User: The target is a bacterial response regulator, with this sequence: MPKNIMIIDDEEDIRTYLMAVLEDNGFQTCTPAPEENVMDALQREQPDLVLLDIMMPQRSGISIFRDLRNTAEIEHVPVALISGIEKATGFFDGEIMPLLEGTDLTPPDGFIEKPIRIGQLLAVVEKILETKGEKGEFSD
The starting nanobody, numbered sequentially like the target, is: QVQLVESGGGLVQAGGSLRLSCAASGSISSALFLGWYRQAPGKQRELVAAIWVLDNTAYADSVKGRFTLSRDNAKNTVYLQMNSLKPEDTAVYYCNVKGRGRYWGQGTQVTVSS

This is the structural model for those sequences.
Amino acid sequence: MPKNIMIIDDEEDIRTYLMAVLEDNGFQTCTPAPEENVMDALQREQPDLVLLDIMMPQRSGISIFRDLRNTAEIEHVPVALISGIEKATGFFDGEIMPLLEGTDLTPPDGFIEKPIRIGQLLAVVEKILETKGEKGEFSD
Amino acid sequence: QVQLVESGGGLVQAGGSLRLSCAASGSISSALFLGWYRQAPGKQRELVAAIWVLDNTAYADSVKGRFTLSRDNAKNTVYLQMNSLKPEDTAVYYCNVKGRGRYWGQGTQVTVSS
């Protein structure tokens, strides 16, 4: 069965681009329905990997990540965060360290910077899915 | 299974430097996350520096500009260069690696005297 990758990004152009690239490379894709609670979509779809945009205007991707990691049934699901480019540096630290400080949350499994390059996207996705396929905390 | 051994801790005067190493018994090339945490007496453990699979790094504000994390996949080793050390940096420092599982080292004590 092809691995199923959920894309959580409010920008339709980004979703369409990611779906096309990933499906051309042998993956299945899904996305939450419009206005659907993201946790409900995660439980329904049970994806093998989540690509989560942290720069969404309607809902903080950081808060979605925290909810995912605090929900026992899905906390093990691999997550790669998609970050925006504002400057060459600085955004990564400002978003990620507050997320992880003072908690036992399992860290994100990878990062993809915008503009999303196919080589970077596939390198991150394939590395995460290779690790998931091996025995460990996330066995399938 | 990956086993982690930290080294390089010790006693140093304020303003000094230390280099911590975290040697893995197996390959870290499959690791998705490598991080240094610290825990001071009576405080919660905190992440101070992290590196992900494509060498993206992140640092806590309290150490930014003073600490530098690096990795050497050929040696299966992660490093933390700590410069301009302050008494507030006194803690047990732990290496954490995540890949198939999440693994911790035993910790190495860093003590910074004024």

Reply: The structures and binding effects here are a model's predictions, presumably reasonable but not measured.

User: What happens with histidine in place of the binder's Leu32, asparagine in place of Trp52, arginine in place of Tyr59 and asparagine in place of Lys98?

Reply: The design ranks far lower, and the model cannot place it reliably. In the parent, Leu32 rests against the target's Asp109, Lys127, Ile128 and Thr131. Trp52 meets target Phe92, Pro108 and Phe111, Tyr59's backbone hydrogen-bonds to Asp93, and Lys98 forms a salt bridge with Asp109. No single swap can be blamed, and the start remains the parent.

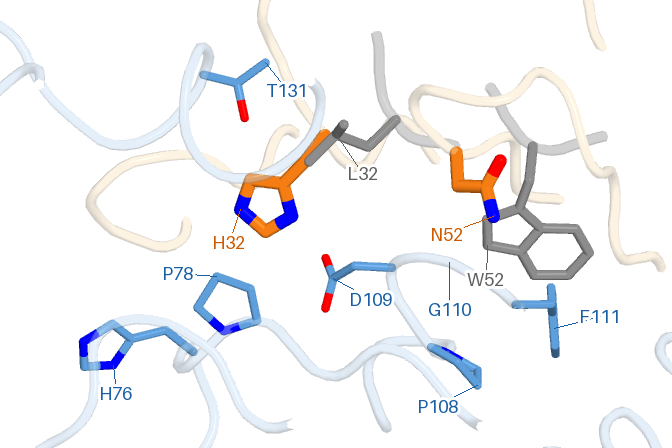
Histidine replacing Leu32 and asparagine replacing Trp52 near Pro108, Asp109 and Phe111, with old side chains gray, new ones orange and target residues blue. In every panel, a dashed line is a polar contact in that particular model; the discussion ignores those that don't recur across predictions.

User: And tyrosine in place of Gly101, in CDR3?

Reply: The modelled interface improves, making this the new parent. Glycine has no lasting contact, whereas the tyrosine ring lies against the target's His76, plausibly adding useful buried surface. The pose also shifts: binder Val2 reaches target Phe138, Leu32 leaves Lys127, and Lys98 approaches the similarly charged Arg69.

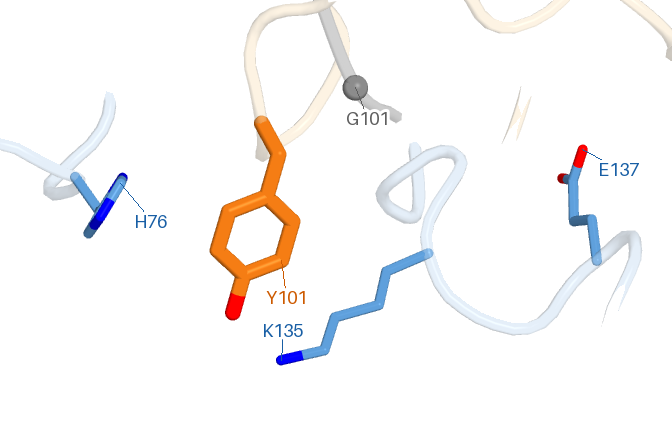
Tyrosine replacing Gly101, with the target's His76, Lys135 and Glu137.

User: What about arginine in place of Thr57, in CDR2?

Reply: It is superior by the score and is carried forward. Its own contacts don't explain why, since threonine only grazes the target's Phe92 and arginine holds on to nothing. The benefit may be indirect, as binder Asn56 now meets target Phe111, and Arg100 meets His76 and Gly133.

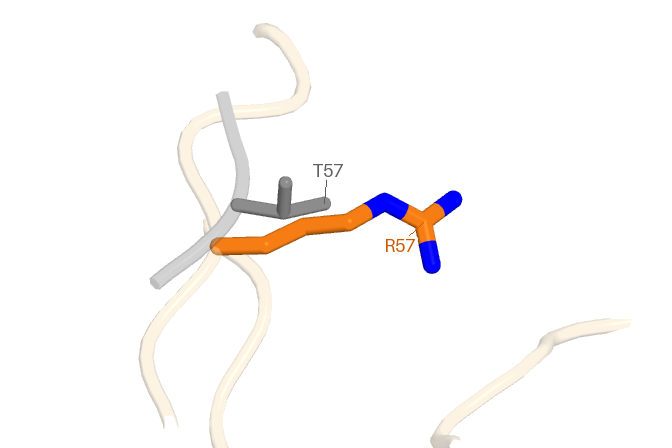
Arginine replacing Thr57, with no target residue close enough to draw.

User: Next door, how does isoleucine in place of Asn56 fare?

Reply: It ranks lower, so asparagine stays. Both side chains sit against the target's Phe92 and Phe111, so extra hydrophobicity brings no new partner. Binder Ser29 gains a backbone hydrogen bond to target Lys127, but Leu54 loses Val124 and Arg100 loses His76. The branched side chain may subtly reshape the loop.

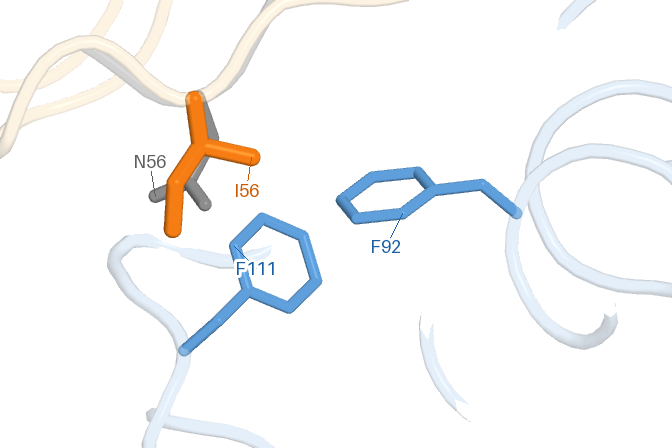
Isoleucine replacing Asn56 beside the target's Phe92 and Phe111.

User: Suppose the binder has histidine in place of Gly26, asparagine in place of Ser30, glycine in place of Asp55 and arginine in place of Tyr59?

Reply: This combination is predicted to bind more tightly and becomes the parent. In CDR1, His26 settles against the target's Phe138, which glycine only brushed. Position 30 stays peripheral, and position 55 has no stable partner either way. In CDR2, Arg59 trades tyrosine's faint contacts for packing against target Phe91. Binder Arg57 now also meets Phe91 and forms a backbone-to-backbone hydrogen bond with Phe92. These gains apparently outweigh losing binder Lys64's salt bridge to Asp93, though the credit belongs to the whole set.

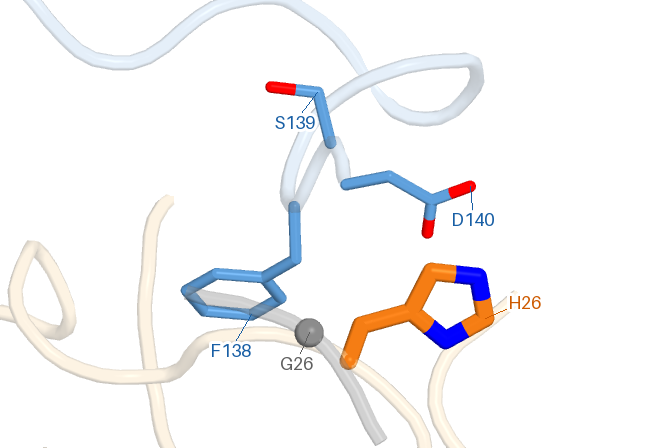
Histidine replacing Gly26, with the target's Phe138, Ser139 and Asp140.

User: Back in CDR3, what does tyrosine in place of Arg102 do?

Reply: The modelled interaction gets much weaker, and the parent stands. Arginine hydrogen-bonds to the backbone of the target's Asp104 and lies along Thr106. Tyrosine touches Thr106 and Pro107 but lacks that bond. The pose shifts, and framework residues Tyr37 and Arg45 lose contacts with Asp104, suggesting that Arg102 helps hold this target loop against the framework.

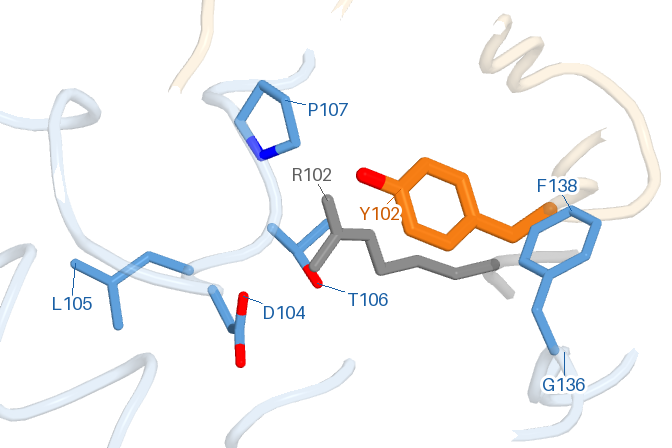
Tyrosine replacing Arg102 near the target's Asp104, Thr106 and Pro107.

User: Does arginine in place of the binder's Lys98 matter, given the same charge?

Reply: Yes, it is inferior by the score and is dropped. Arginine keeps the salt bridge to the target's Asp109 and adds a hydrogen bond to His76's backbone. However, it loses Pro107 and sits near positive Lys132 as well as Arg69. Binder Arg45 and Leu47 also lose their backbone bonds to target Asp104 and Thr103. Lysine's smaller tip probably suits this positively charged neighborhood better.

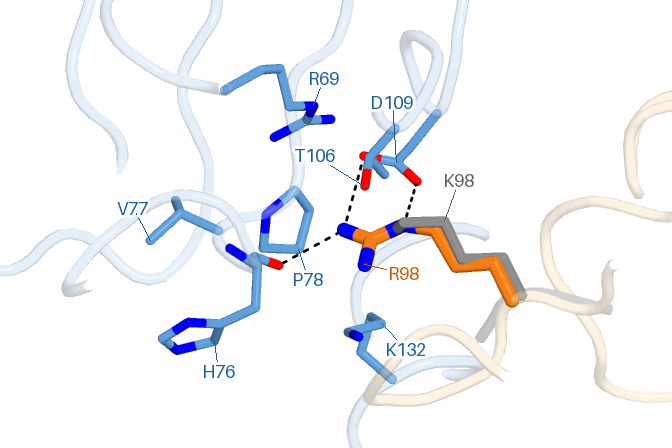
Arginine replacing Lys98 among the target's Arg69, His76, Asp109 and Lys132.

User: How about phenylalanine in place of both Ile28 and Ala31, tyrosine in place of Leu32 and tryptophan in place of Leu54?

Reply: The design ranks far lower, with no trustworthy bound arrangement, and is set aside. In the parent, binder Ile28 skims the target's Phe138 and Ala31 rests against it. Leu32 fits against target Asp109, Lys127 and Ile128, and Leu54 against Val124. The aromatic rings may crowd these sites, but their individual effects cannot be separated.

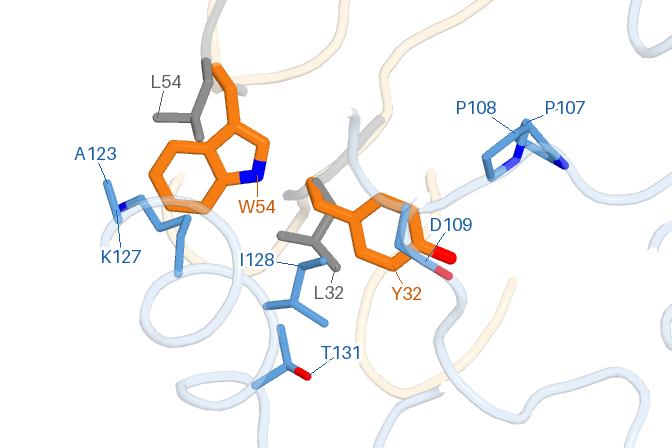
Tyrosine replacing Leu32 and tryptophan replacing Leu54, laid onto the parent's pose near target Asp109, Ala123, Lys127 and Ile128.

User: What follows from threonine in place of Arg57, tyrosine in place of Arg59, alanine in place of Lys98 and glutamine in place of Arg102?

Reply: The modelled interface deteriorates sharply, so none is kept. Binder positions 57 and 59 let go of the target's Phe91, and the backbone bond to Phe92 disappears. Ala98 still touches target Pro107 but cannot pair with Asp109, while Gln102 only grazes the loop around Asp104. The pose moves and framework contacts with Asp104 are lost. Any of these losses could contribute.

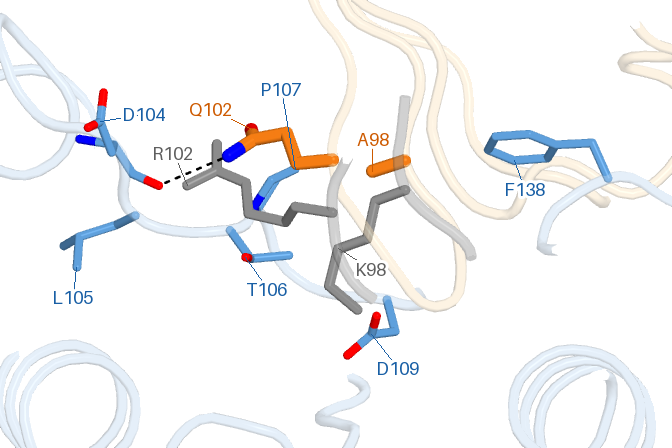
Alanine replacing Lys98 and glutamine replacing Arg102, with target Asp104, Thr106, Pro107 and Asp109.

User: And arginine in place of Asn56, tyrosine in place of Arg59, and glycine in place of both Lys98 and Tyr101?

Reply: Binding is predicted to be far weaker, leaving the parent unchanged. Binder Arg56 retains the target's Phe92 and Phe111 and adds a salt bridge to Glu113. Meanwhile Tyr59 misses target Phe91, Gly98 gives up Asp109, and Gly101 loses His76, Glu134 and Glu137. Framework contacts with Asp104 go too. Whatever the new bridge offers, it seems unable to offset the rest.

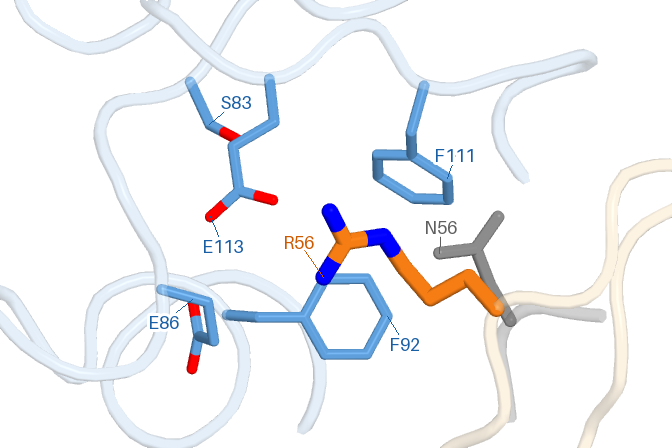
Arginine replacing Asn56 near the target's Phe92, Phe111 and Glu113.

User: What does isoleucine in place of Asn56 do on the current parent?

Reply: Again it ranks lower and is not adopted. It touches the target's Phe92 and Phe111, just as asparagine does. This time binder Trp52 trades packing against target Phe92 and Leu100 for Pro107 and Pro108. In both backgrounds, isoleucine appears to unsettle its CDR2 neighbors.

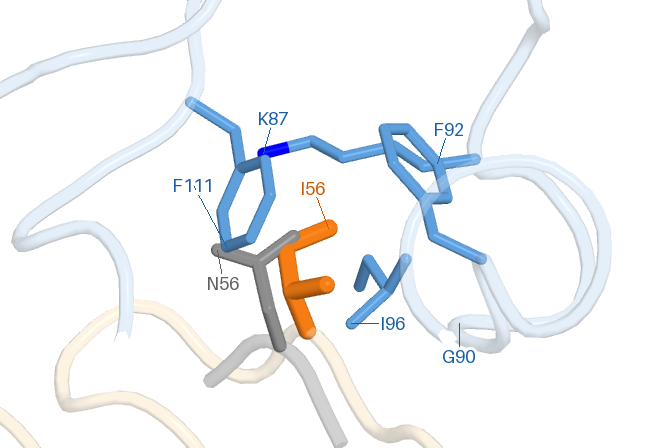
Isoleucine replacing Asn56, with the target's Phe92, Ile96 and Phe111.

User: What about methionine in place of Phe33, in CDR1?

Reply: The modelled interaction gets weaker, so phenylalanine stays. Either residue contacts the target's Pro107, but a flat ring may support proline better than a flexible chain does. Binder Trp52 and Ala58 pick up target Ile96, while Tyr37 loses Asp104, Arg45 loses its backbone bond there, and Glu46 leaves Gly102.

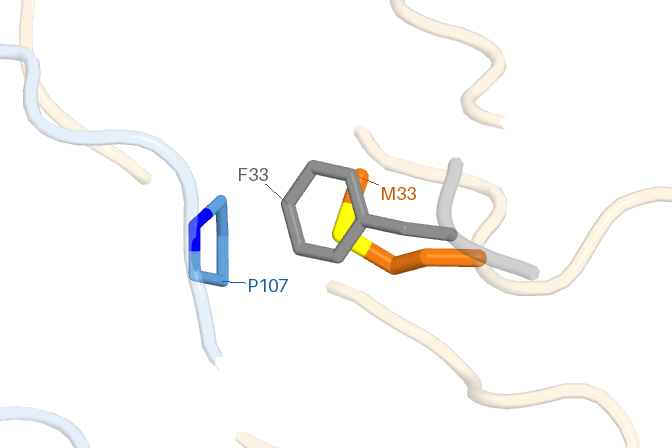
Methionine replacing Phe33 beside the target's Pro107.

User: How does isoleucine in place of the binder's Arg102 compare?

Reply: It is far inferior by the score, and arginine remains. Isoleucine keeps the contact with the target's Thr106, but its side chain cannot hydrogen-bond to Asp104's backbone. As with tyrosine, binder Tyr37 and Arg45 lose contacts with Asp104. That recurring pattern suggests this site needs arginine's reach and hydrogen bonding more than nonpolar bulk.

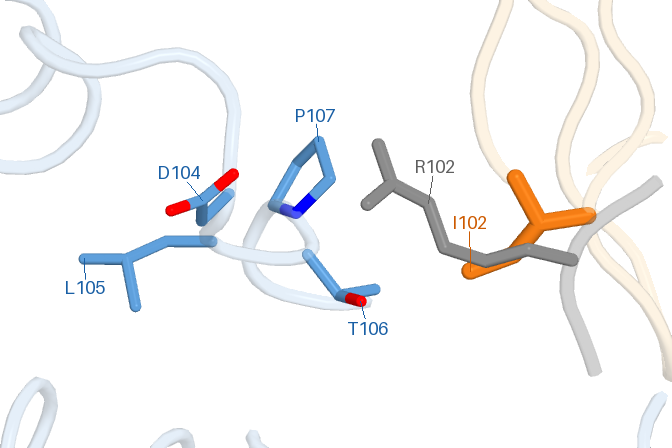
Isoleucine replacing Arg102 near the target's Asp104, Leu105, Thr106 and Pro107.

User: And isoleucine in place of Ser27, in CDR1?

Reply: The ranking is essentially unchanged, and the parent is retained. Serine only brushes the target's Phe138, and isoleucine makes similarly faint contact with Phe138 and Asp140. This edge position probably buries too little for the swap to matter.

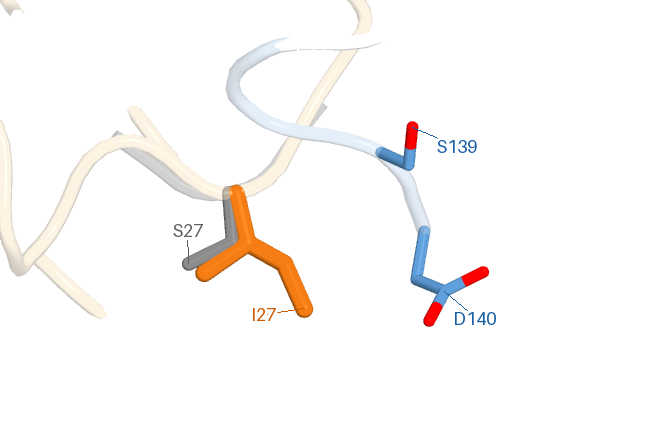
Isoleucine replacing Ser27, with the target's Ser139 and Asp140.

User: What happens with phenylalanine in place of Trp52, in CDR2?

Reply: The design is predicted to bind much more weakly, so tryptophan is kept. Tryptophan spans the target's Phe92, Leu100 and Phe111 and hydrogen-bonds to Pro108's backbone. Phenylalanine keeps Phe111 and meets Ile96, Pro107 and Pro108, but loses Phe92 and Leu100 and has no ring NH to donate. Both size and hydrogen bonding likely matter here.

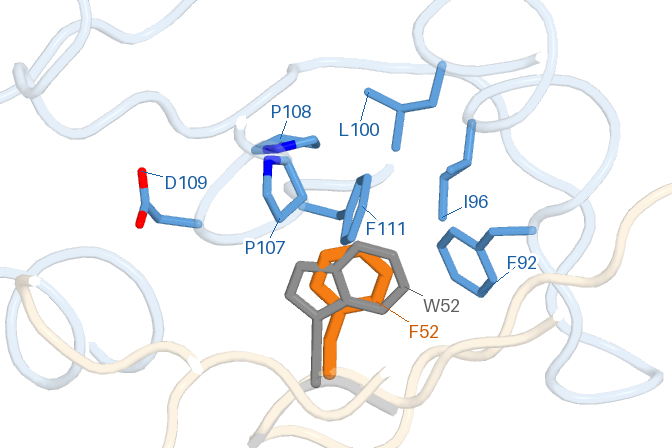
Phenylalanine replacing Trp52 among the target's Phe92, Ile96, Leu100, Pro108 and Phe111.

User: What about leucine in place of Ala31, proline in place of both Ala58 and Arg100, and histidine in place of Tyr101?

Reply: It ranks far lower, with no dependable pose, and is discarded. In the parent, binder Ala31 touches the target's Phe138, and Ala58 makes only glancing contacts. Arg100 meets target Pro78, Tyr101 meets His76 and Glu134, and both hydrogen-bond through their backbones to Glu137. Proline restricts the backbone and lacks its NH, so it could disrupt either loop, but the cause is not isolated.

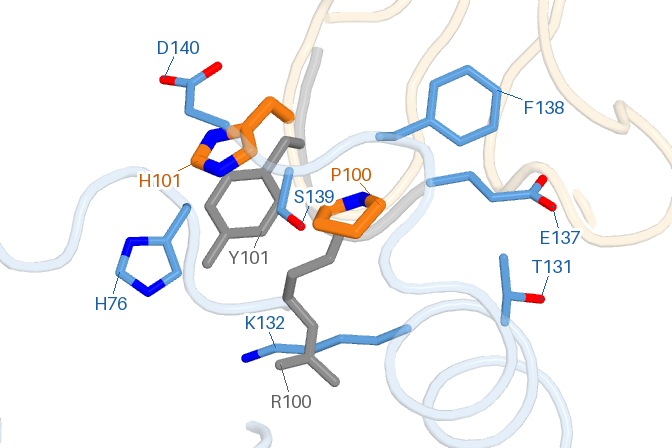
Proline replacing Arg100 and histidine replacing Tyr101 near target His76, Glu137 and Phe138.

User: Which design is best overall?

Reply: The parent from the fifth step ranks far above the start and has a confidently predicted interface. It carries His26, Asn30, Gly55, Arg57, Arg59 and Tyr101, and its sequence is: QVQLVESGGGLVQAGGSLRLSCAASHSISNALFLGWYRQAPGKQRELVAAIWVLGNRARADSVKGRFTLSRDNAKNTVYLQMNSLKPEDTAVYYCNVKGRYRYWGQGTQVTVSS

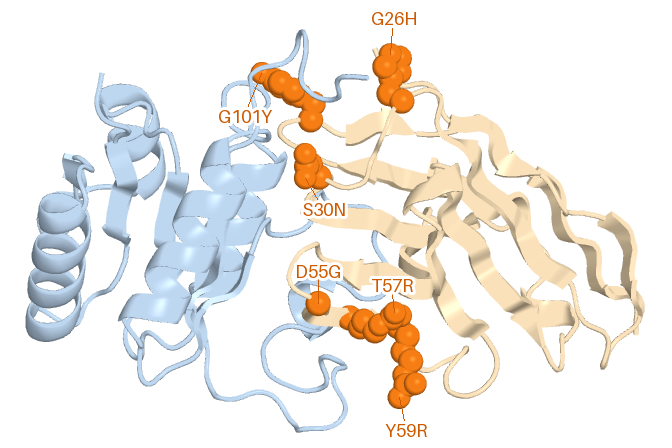
The final complex, with the target pale blue, the binder pale orange and side chains that differ from the start as orange spheres.

User: So what does this target want from a binder?

Reply: The predictions favor tryptophan at binder position 52, filling the target's hydrophobic patch at Phe92, Leu100 and Phe111 while bonding to Pro108's backbone. They favor Arg102 and framework residues Tyr37, Arg45 and Leu47 holding the target loop around Asp104. Binder position 98 suits lysine, paired with Asp109, and position 33 suits an aromatic ring against Pro107.

Tyrosine at binder position 101 helps, apparently by reaching target His76, and arginine at 57 also ranks higher. Binder His26 against Phe138 and Arg59 against Phe91 are supported only as part of a group.

The predictions argue against shrinking Trp52, replacing Arg102, or putting isoleucine at 56, arginine at 98 or methionine at 33. Clusters of bulky or proline swaps in the binder's loops are also best avoided, as is loosening the framework's hold on the target's Asp104.